# Nanobody replacements against ribosomal protein bS16

The target is the bacterial small ribosomal subunit protein bS16.

Target sequence: MIAIRLSRFGRKNAPFYRIIAVDSTKRQGGTFLEILGTWNPIKKELKIKNEELKIWVGKGAQISAAVKKLLKK

Starting nanobody, numbered sequentially along the chain: ELQLVESGGGLVQAGGSLTVSCAASGRTDSIYAMGWSRQAPGKERELVAGINRYGSARYADTVKGRFTISRDNAKNTLYLQMNSLKPEDTAMYYCAALTRLSPDVDEEYWGQGTQVTVSG

Predicted complex (target, then binder):
């Protein structure tokens, strides 16, 4: 199963996030596939590679709840 | 806390080979995936190769057949063997690891990078 997930990067007091594609077919097994974008919660700035995201979703990738919330804003 | 330290970068002539290494320390049992990315001046960071805890690897099309990712679980060390190097491979190479922060969110760990420069 390929998932589109949020990953935290940056410091505790200045969090920064990436939107990533991960092949997560097992609970402890996964492969980091692609960086699809960034979310800066301080600046409220969302950057997404929309064409790449569409390609992954077309292949059956599941968008996580955390990423769905960002997209729905 | 998980820490990643890259080493092994340097200057190499086109057509040459180089191996870069990444030593992981700290919460290494929590890592579910590792990989290498690179960033050339003026370009976005791109994933080069990834490997899971079971040794399954994936490669960017631009490096398939030339680069090999591997890991030594006993030493908590990730390797990238780079063969047939081209000037286009010149970049800062970063080691990455992913852990689960929560059911919905991962945590990324990155090293400081090691420079690889390929002269033509």
């Amino acid at each position: 199963m390929i998932a589109i997930r949020l990953s935290r990067f940056g410091r505790k007091n200045a969090p920064f996030y990436r939107i990533i594609a991960v092949d997560s077919t097992k609970r402890q097994g996964g492969t980091f596939l692609e960086i699809l974008g960034t979310w800066n919660p301080i600046k409220k700035e969302l950057k997404i590679k929309n064409e790449e995201l569409k390609i992954w979703v077309g292949k059956g990738a599941q968008i996580s709840a955390a990423v769905k919330k960002l997209l729905k804003k | 806390e998980l820490q990643l330290v890259e080493s092994g970068g340097g200057l190499v002539q086109a057509g040459g080979s180089l191996t870069v290494s990444c030593a992981a320390s700290g919460r290494t049992d929590s890592i579910y995936a590792m990989g290498w990315s690179r960033q050339a001046p003026g370009k976005e960071r791109e994933l080069v190769a990834g490997i899971n805890r079971y040794g399954s690897a994936r490669y960017a099309d631009t490096v398939k057949g030339r680069f090999t990712i591997s890991r030594d679980n006993a030493k908590n060390t990730l390797y990238l063997q780079m063969n047939s190097l081209k000037p286009e491979d010149t970049a800062m190479y970063y080691c990455a690891a992913l852990t689960r922060l929560s059911p919905d969110v991962d945590e990324e760990y990155w090293g400081q990078g090691t420079q690889v420069t390929v002269s033509g």

All structures and affinity comparisons here come from computation, and none has been measured.

## Step 1: V105L/E107Q

With V105L/E107Q in CDR3, predicted affinity is higher, and the pair enters the working design. Binder V105 touches only target L6, whereas the longer leucine also reaches S7 and Y17. Q107 trades a salt bridge with target R8 for packing and hydrogen bonds to that residue's side chain and backbone. The broader leucine contact is a plausible source of the gain, although this step cannot separate the two replacements.

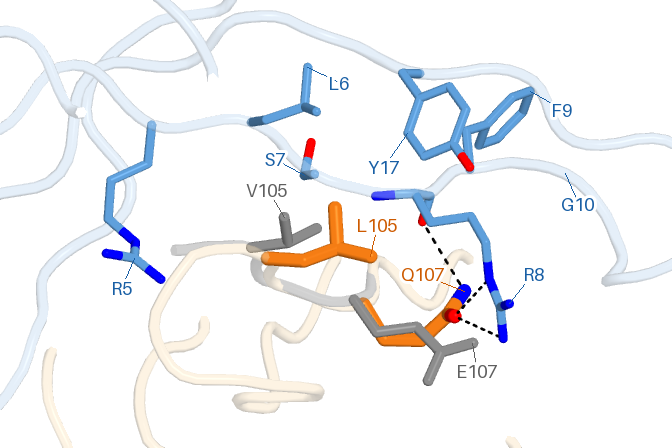
V105L/E107Q, with old side chains in gray, new ones in orange and target residues, including L6, R8 and Y17, in blue. Throughout, dashed lines are the polar contacts of just the one model drawn; the text goes by what most predictions agree on, which may be fewer bonds.

## Step 2: L105E/Q107E

L105E/Q107E gives much lower predicted affinity. The nanobody can no longer be placed reliably on the target, so there are no new contacts to interpret. Since the starting design already has E107, suspicion falls on L105E, which puts a charge where leucine lies against target L6 and Y17.

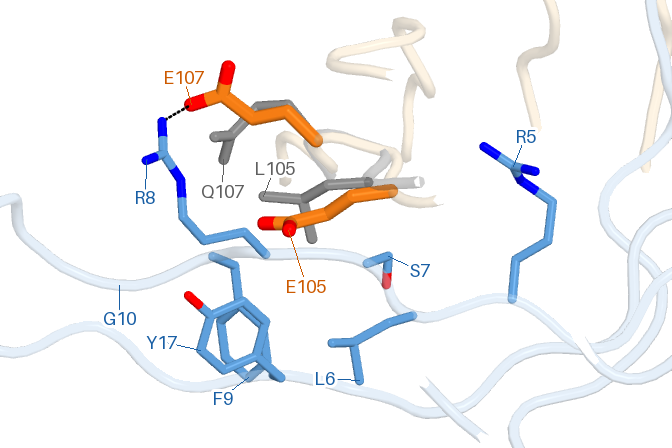
L105E/Q107E with target residues R5 to G10 and Y17.

## Step 3: L98W/R100K

Predicted affinity is much lower for the CDR3 pair L98W/R100K. Binder L98 rests on target I20 and F32, while tryptophan keeps only F32, and K100 leaves a positive charge near target R5, just as arginine does. Binder N52, A96 and P103 also lose contacts, suggesting that the bulky indole disturbs how the surrounding surface fits.

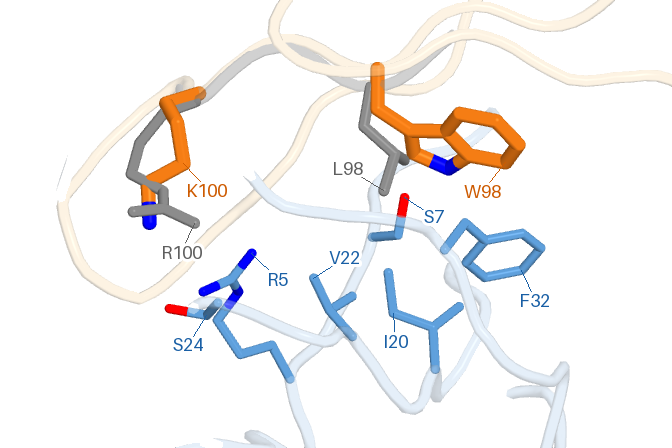
L98W/R100K beside target R5, I20 and F32.

## Step 4: R58L

The single CDR2 replacement R58L lowers predicted affinity. Leucine preserves the packing against target T31 and L33 but cannot form arginine's salt bridge to target D23, and binder A96 loses touch with target F32. The likely problem is that an interaction is surrendered with nothing gained in return.

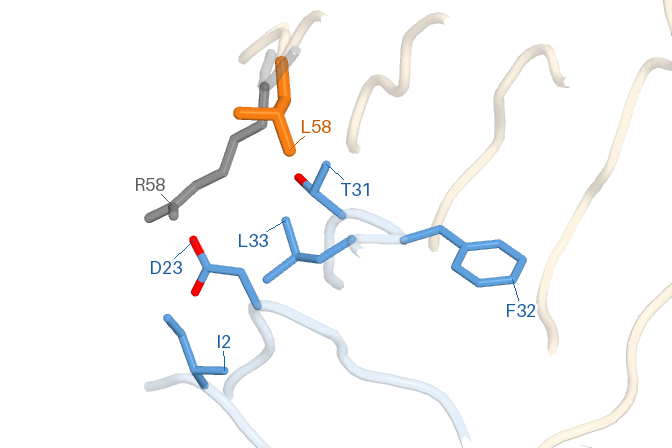
R58L near target D23, T31 and L33.

## Step 5: N52R/E108V

N52R/E108V comes out far lower in predicted affinity, with no dependable model of the complex. In the working design, N52 of CDR2 lies against target G30. E108 of CDR3 hydrogen-bonds to target S7, pairs its backbone with R8, packs against F9 and forms a salt bridge with R18. Valine cannot supply those polar side-chain interactions, which could explain the drop, though a large arginine at 52 may contribute.

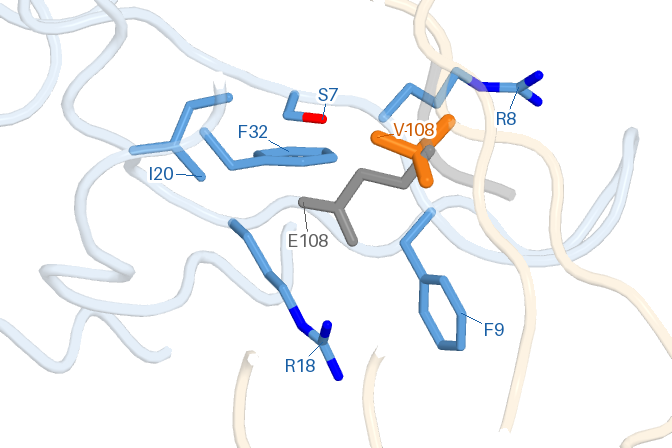
E108V with target S7, R8, F9 and R18.

## Step 6: I51H/L98V

For I51H/L98V, predicted affinity is lower. Either side chain at CDR2 position 51 only grazes target G30 and T31. V98 still meets target I20 and F32, and binder R58 loses its packing against T31. The shorter valine may fill the space less well, but the contacts do not settle which replacement is responsible.

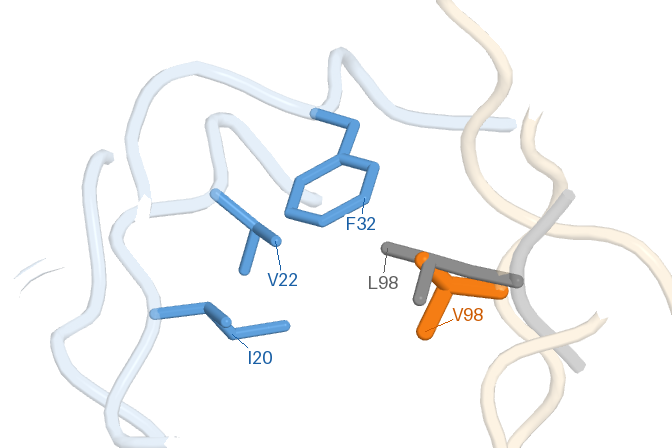
L98V beside target I20, V22 and F32.

## Step 7: L105N/D106E

L105N/D106E sends predicted affinity much lower and leaves the binding geometry uncertain. In the working design, D106 makes backbone hydrogen bonds with target L6 and R8, much like a paired strand, and a salt bridge with R5. An extra methylene might strain this arrangement, while asparagine at 105 is a poor substitute for a hydrophobic contact. Either could account for the loss.

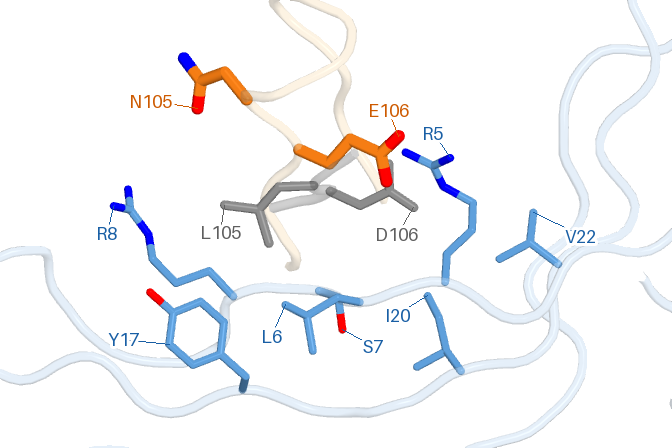
L105N/D106E laid onto the earlier design's pose, near target R5, L6, R8 and Y17.

## Step 8: Y54R/Q107E

Y54R/Q107E leaves predicted affinity about the same and is not adopted. Position 54 in CDR2 loses most of its contact with target Q28, while E107 recovers the salt bridge to target R8. Unless the two effects cancel, glutamate and glutamine serve similarly at 107, which points to L105 as the main contributor in step 1.

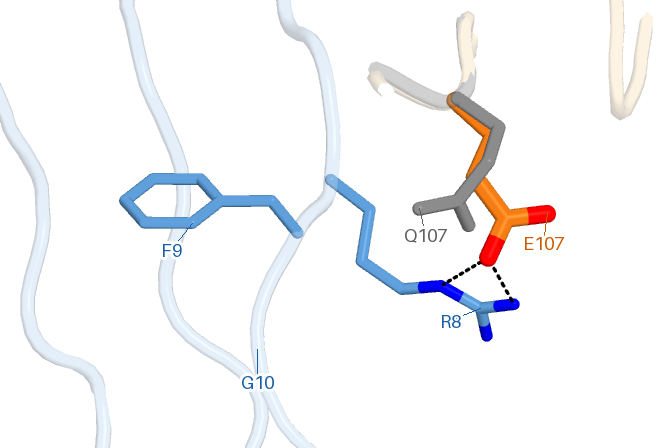
Q107E beside target R8, F9 and G10.

## Step 9: A33S

Predicted affinity is higher with A33S in CDR1, which joins the working design. Alanine simply rests against target T31, whereas serine hydrogen-bonds to the backbone of target G30 and F32. The gain belongs to this one replacement, probably because a hydroxyl satisfies exposed backbone groups while adding very little bulk.

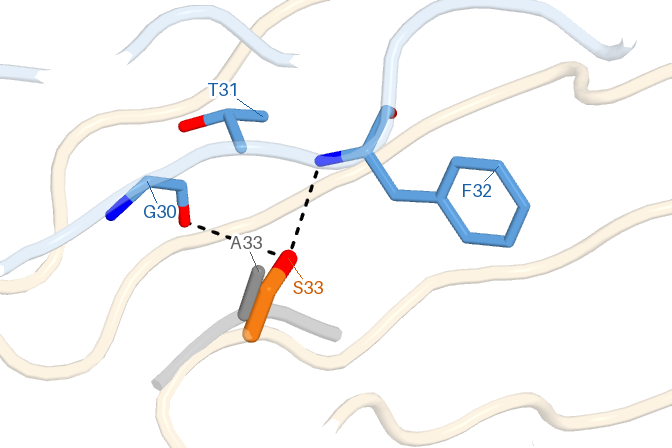
A33S next to target G30, T31 and F32.

## Step 10: L105E/Q107R

The pair L105E/Q107R has much lower predicted affinity. E105 only brushes the target, giving up leucine's packing against L6, S7 and Y17. R107 retains just the hydrogen bond to the backbone of target R8 and brings a like charge toward that arginine. Taken with step 2, this suggests that the patch by target Y17 is a poor home for a carboxylate.

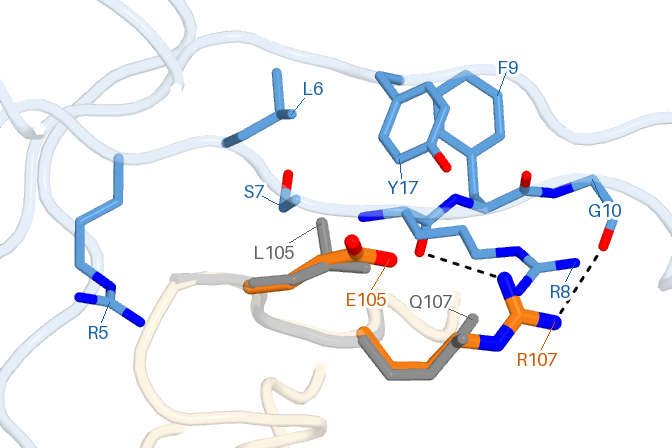
L105E/Q107R near target L6, S7, R8 and Y17.

## Step 11: I51R/N52L

I51R/N52L in CDR2 yields lower predicted affinity. R51 gains a backbone hydrogen bond to target T31, and position 52 shifts from target G30 to T31 and L33. However, binder L47 loses target F32 and E34, and binder R58 loses its salt bridge with D23. The local gains seem to be outweighed by disruption nearby.

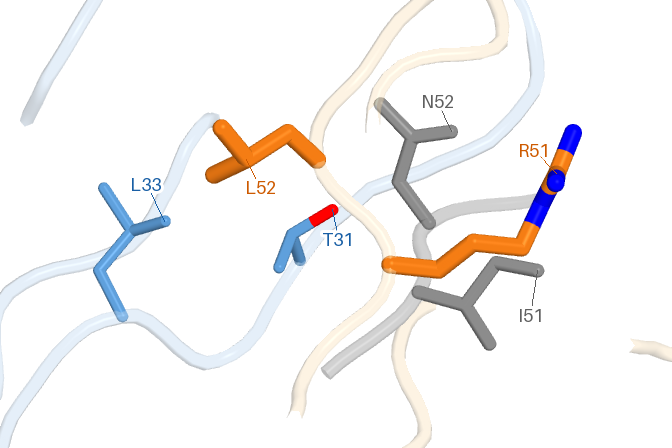
I51R/N52L by target T31 and L33, with the old binder laid onto the new pose.

## Step 12: Y32R

With Y32R in CDR1, predicted affinity is lower. Tyrosine lies against target G30, which arginine hardly reaches, and neighbouring binder S33 loses its hydrogen bond to the backbone of target F32. The ring probably suits the flat surface that a glycine offers and may help position the serine.

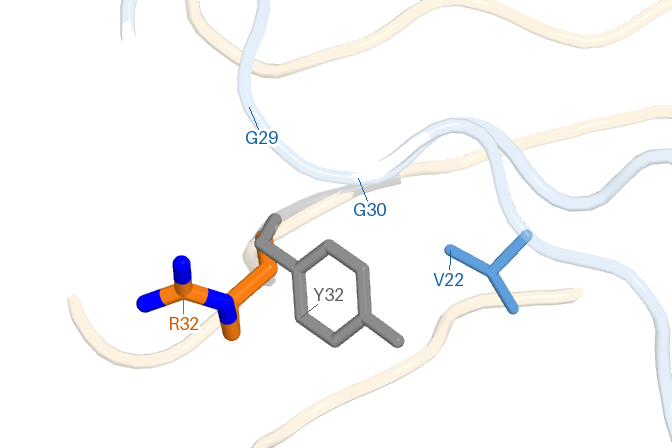
Y32R near target V22, G29 and G30.

## Step 13: D104E

Predicted affinity is essentially unchanged by D104E in CDR3, so the working design keeps aspartate. D104 makes only glancing contact with target R5, L6 and A66, while the longer glutamate hydrogen-bonds to the backbone of A65 and A66. Those bonds may merely repay the cost of ordering and desolvating a flexible side chain.

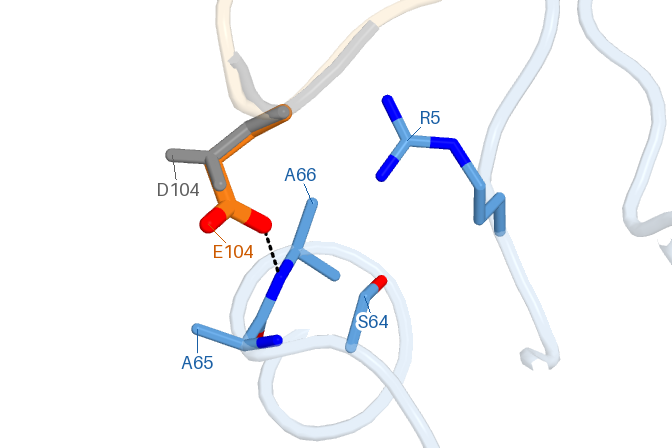
D104E beside target R5, A65 and A66.

## Step 14: G50R/Y54V

The CDR2 pair G50R/Y54V lowers predicted affinity. Where glycine scarcely meets the target, R50 packs against T31 and F32 and hydrogen-bonds to the backbone of F32 and L33. But V54 gives up tyrosine's bond to the backbone of target R27, and binder S33, L47 and N52 all lose contacts. Making room for arginine may displace these neighbours, though the tyrosine could matter too.

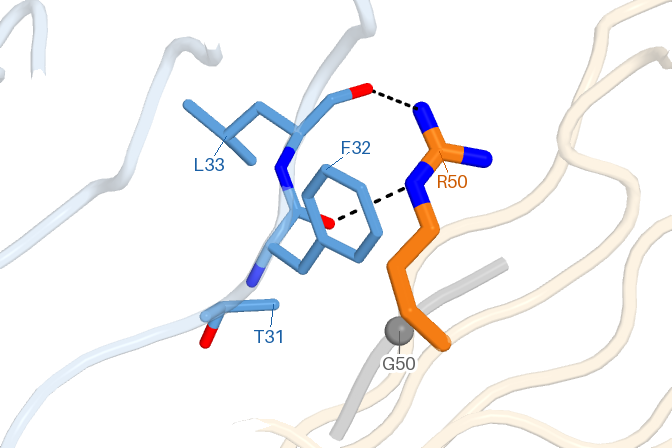
G50R with target T31, F32 and L33.

## Step 15: D106T

D106T alone makes predicted affinity much lower, and no reliable bound arrangement emerges. Threonine cannot form the salt bridge to target R5, and its branched side chain may also upset the backbone pairing with L6 and R8. Step 7 hints that charge alone is insufficient here, although position 105 changes there as well.

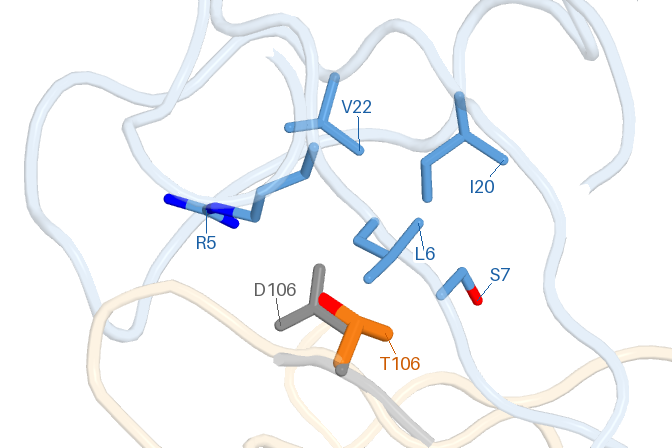
D106T with target R5, L6 and S7.

## Step 16: S33A/E108D

Predicted affinity falls much lower with S33A/E108D. Alanine removes the hydrogen bonds to the backbone of target G30 and F32. D108 keeps the bonds to target S7 and R8 and the salt bridge with R18. The drop is larger than the gain in step 9, so the shorter acid may carry its own penalty, though its contacts show no clear reason.

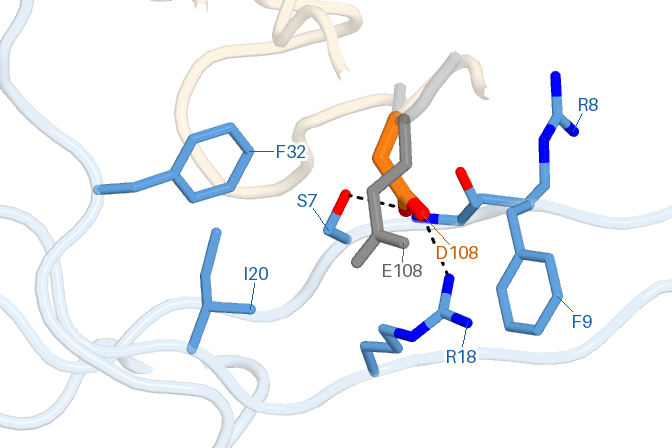
E108D beside target S7, R8, F9 and R18.

## Step 17: S33A/L105I

S33A/L105I also results in much lower predicted affinity. A33 has no stable contact with the target, and I105 keeps target L6 and Y17 but loses S7. Removing the serine presumably explains part of the fall. The rest may reflect isoleucine's branching close to the backbone, a feature it shares with the original valine.

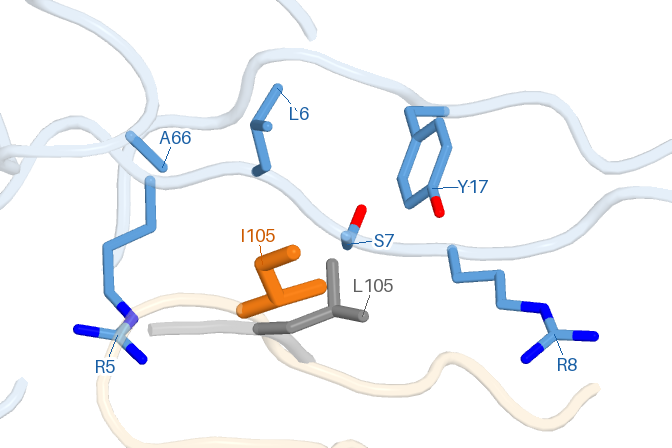
L105I near target L6, S7 and Y17.

## Step 18: Y32H/R53Y

Y32H/R53Y is lower in predicted affinity. H32 contacts target Q28 instead of G30, and CDR2 position 53 goes from a faint contact with Q28 to no lasting contact at all. As in step 12, losing tyrosine's contact with G30 is a likely cause, though R53Y cannot be excluded.

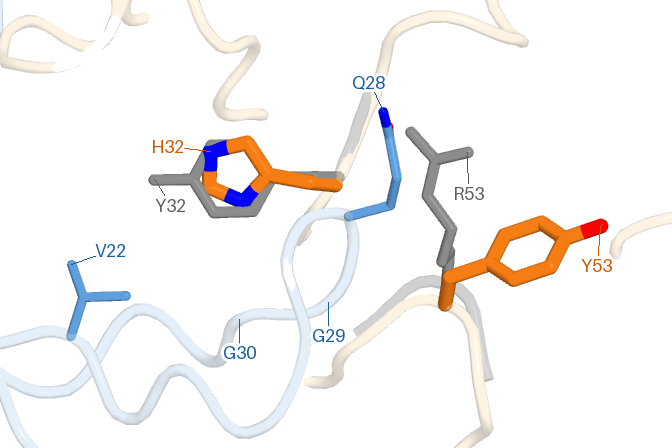
Y32H/R53Y around target Q28, G29 and G30.

## Step 19: R58Y/P103Y

With R58Y/P103Y, predicted affinity is higher, and both replacements are kept. Y58 gives up target T31 and the D23 salt bridge, but holds L33 and reaches W56. In CDR3, Y103 preserves proline's backbone hydrogen bond to target R5. Binder S33 and N52 now pack against target T31, and D104 against A66, while S33 loses its bond to G30. The aromatic contact with W56 may provide the compensation that leucine lacks in step 4, but neither replacement is tested alone.

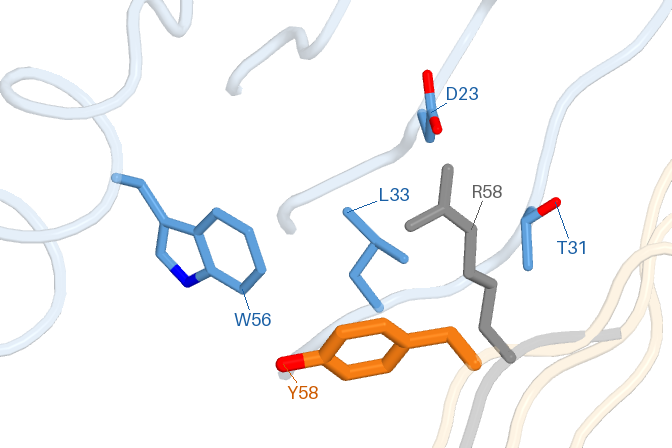
R58Y among target D23, T31, L33 and W56.

## The final design

The best design carries A33S/R58Y/P103Y/V105L/E107Q. Its predicted affinity is much higher than that of the starting nanobody, and its interface is modelled with moderate confidence.

Final sequence: ELQLVESGGGLVQAGGSLTVSCAASGRTDSIYSMGWSRQAPGKERELVAGINRYGSAYYADTVKGRFTISRDNAKNTLYLQMNSLKPEDTAMYYCAALTRLSYDLDQEYWGQGTQVTVSG

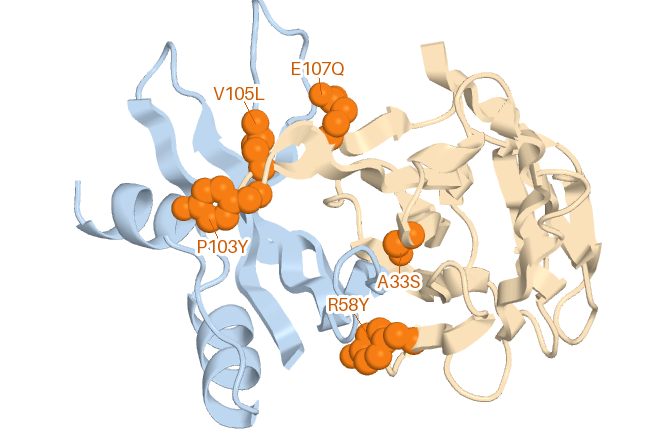
The final complex, with the target in pale blue, the binder in pale orange and side chains that differ from the start as orange spheres.

## What this target wants from a binder

The predictions favor a CDR3 that pairs with the target strand from R5 to R8. Binder D106 and E108 make the backbone hydrogen bonds while offering acids to target R5 and R18, with the clearest evidence for aspartate at 106. Leucine is preferred at binder position 105, against target L6, S7 and Y17. Position 107 appears to accept glutamine or glutamate, and 104 takes either acid.

Along target G30 to L33, the models favor binder Y32 and a small hydrogen-bonding serine at 33, with L98 covering target I20 and F32. Binder position 58 seems to need a partner beyond target T31 and L33, either D23 for arginine or W56 for tyrosine, the latter seen only together with Y103.

The predictions argue against removing the acid at binder position 106 or the tyrosine at 32. Paired replacements also caution against polar or beta-branched residues at 105, changing E108, resizing L98 and crowding positions 50 to 52, where added contacts come with losses among their neighbours.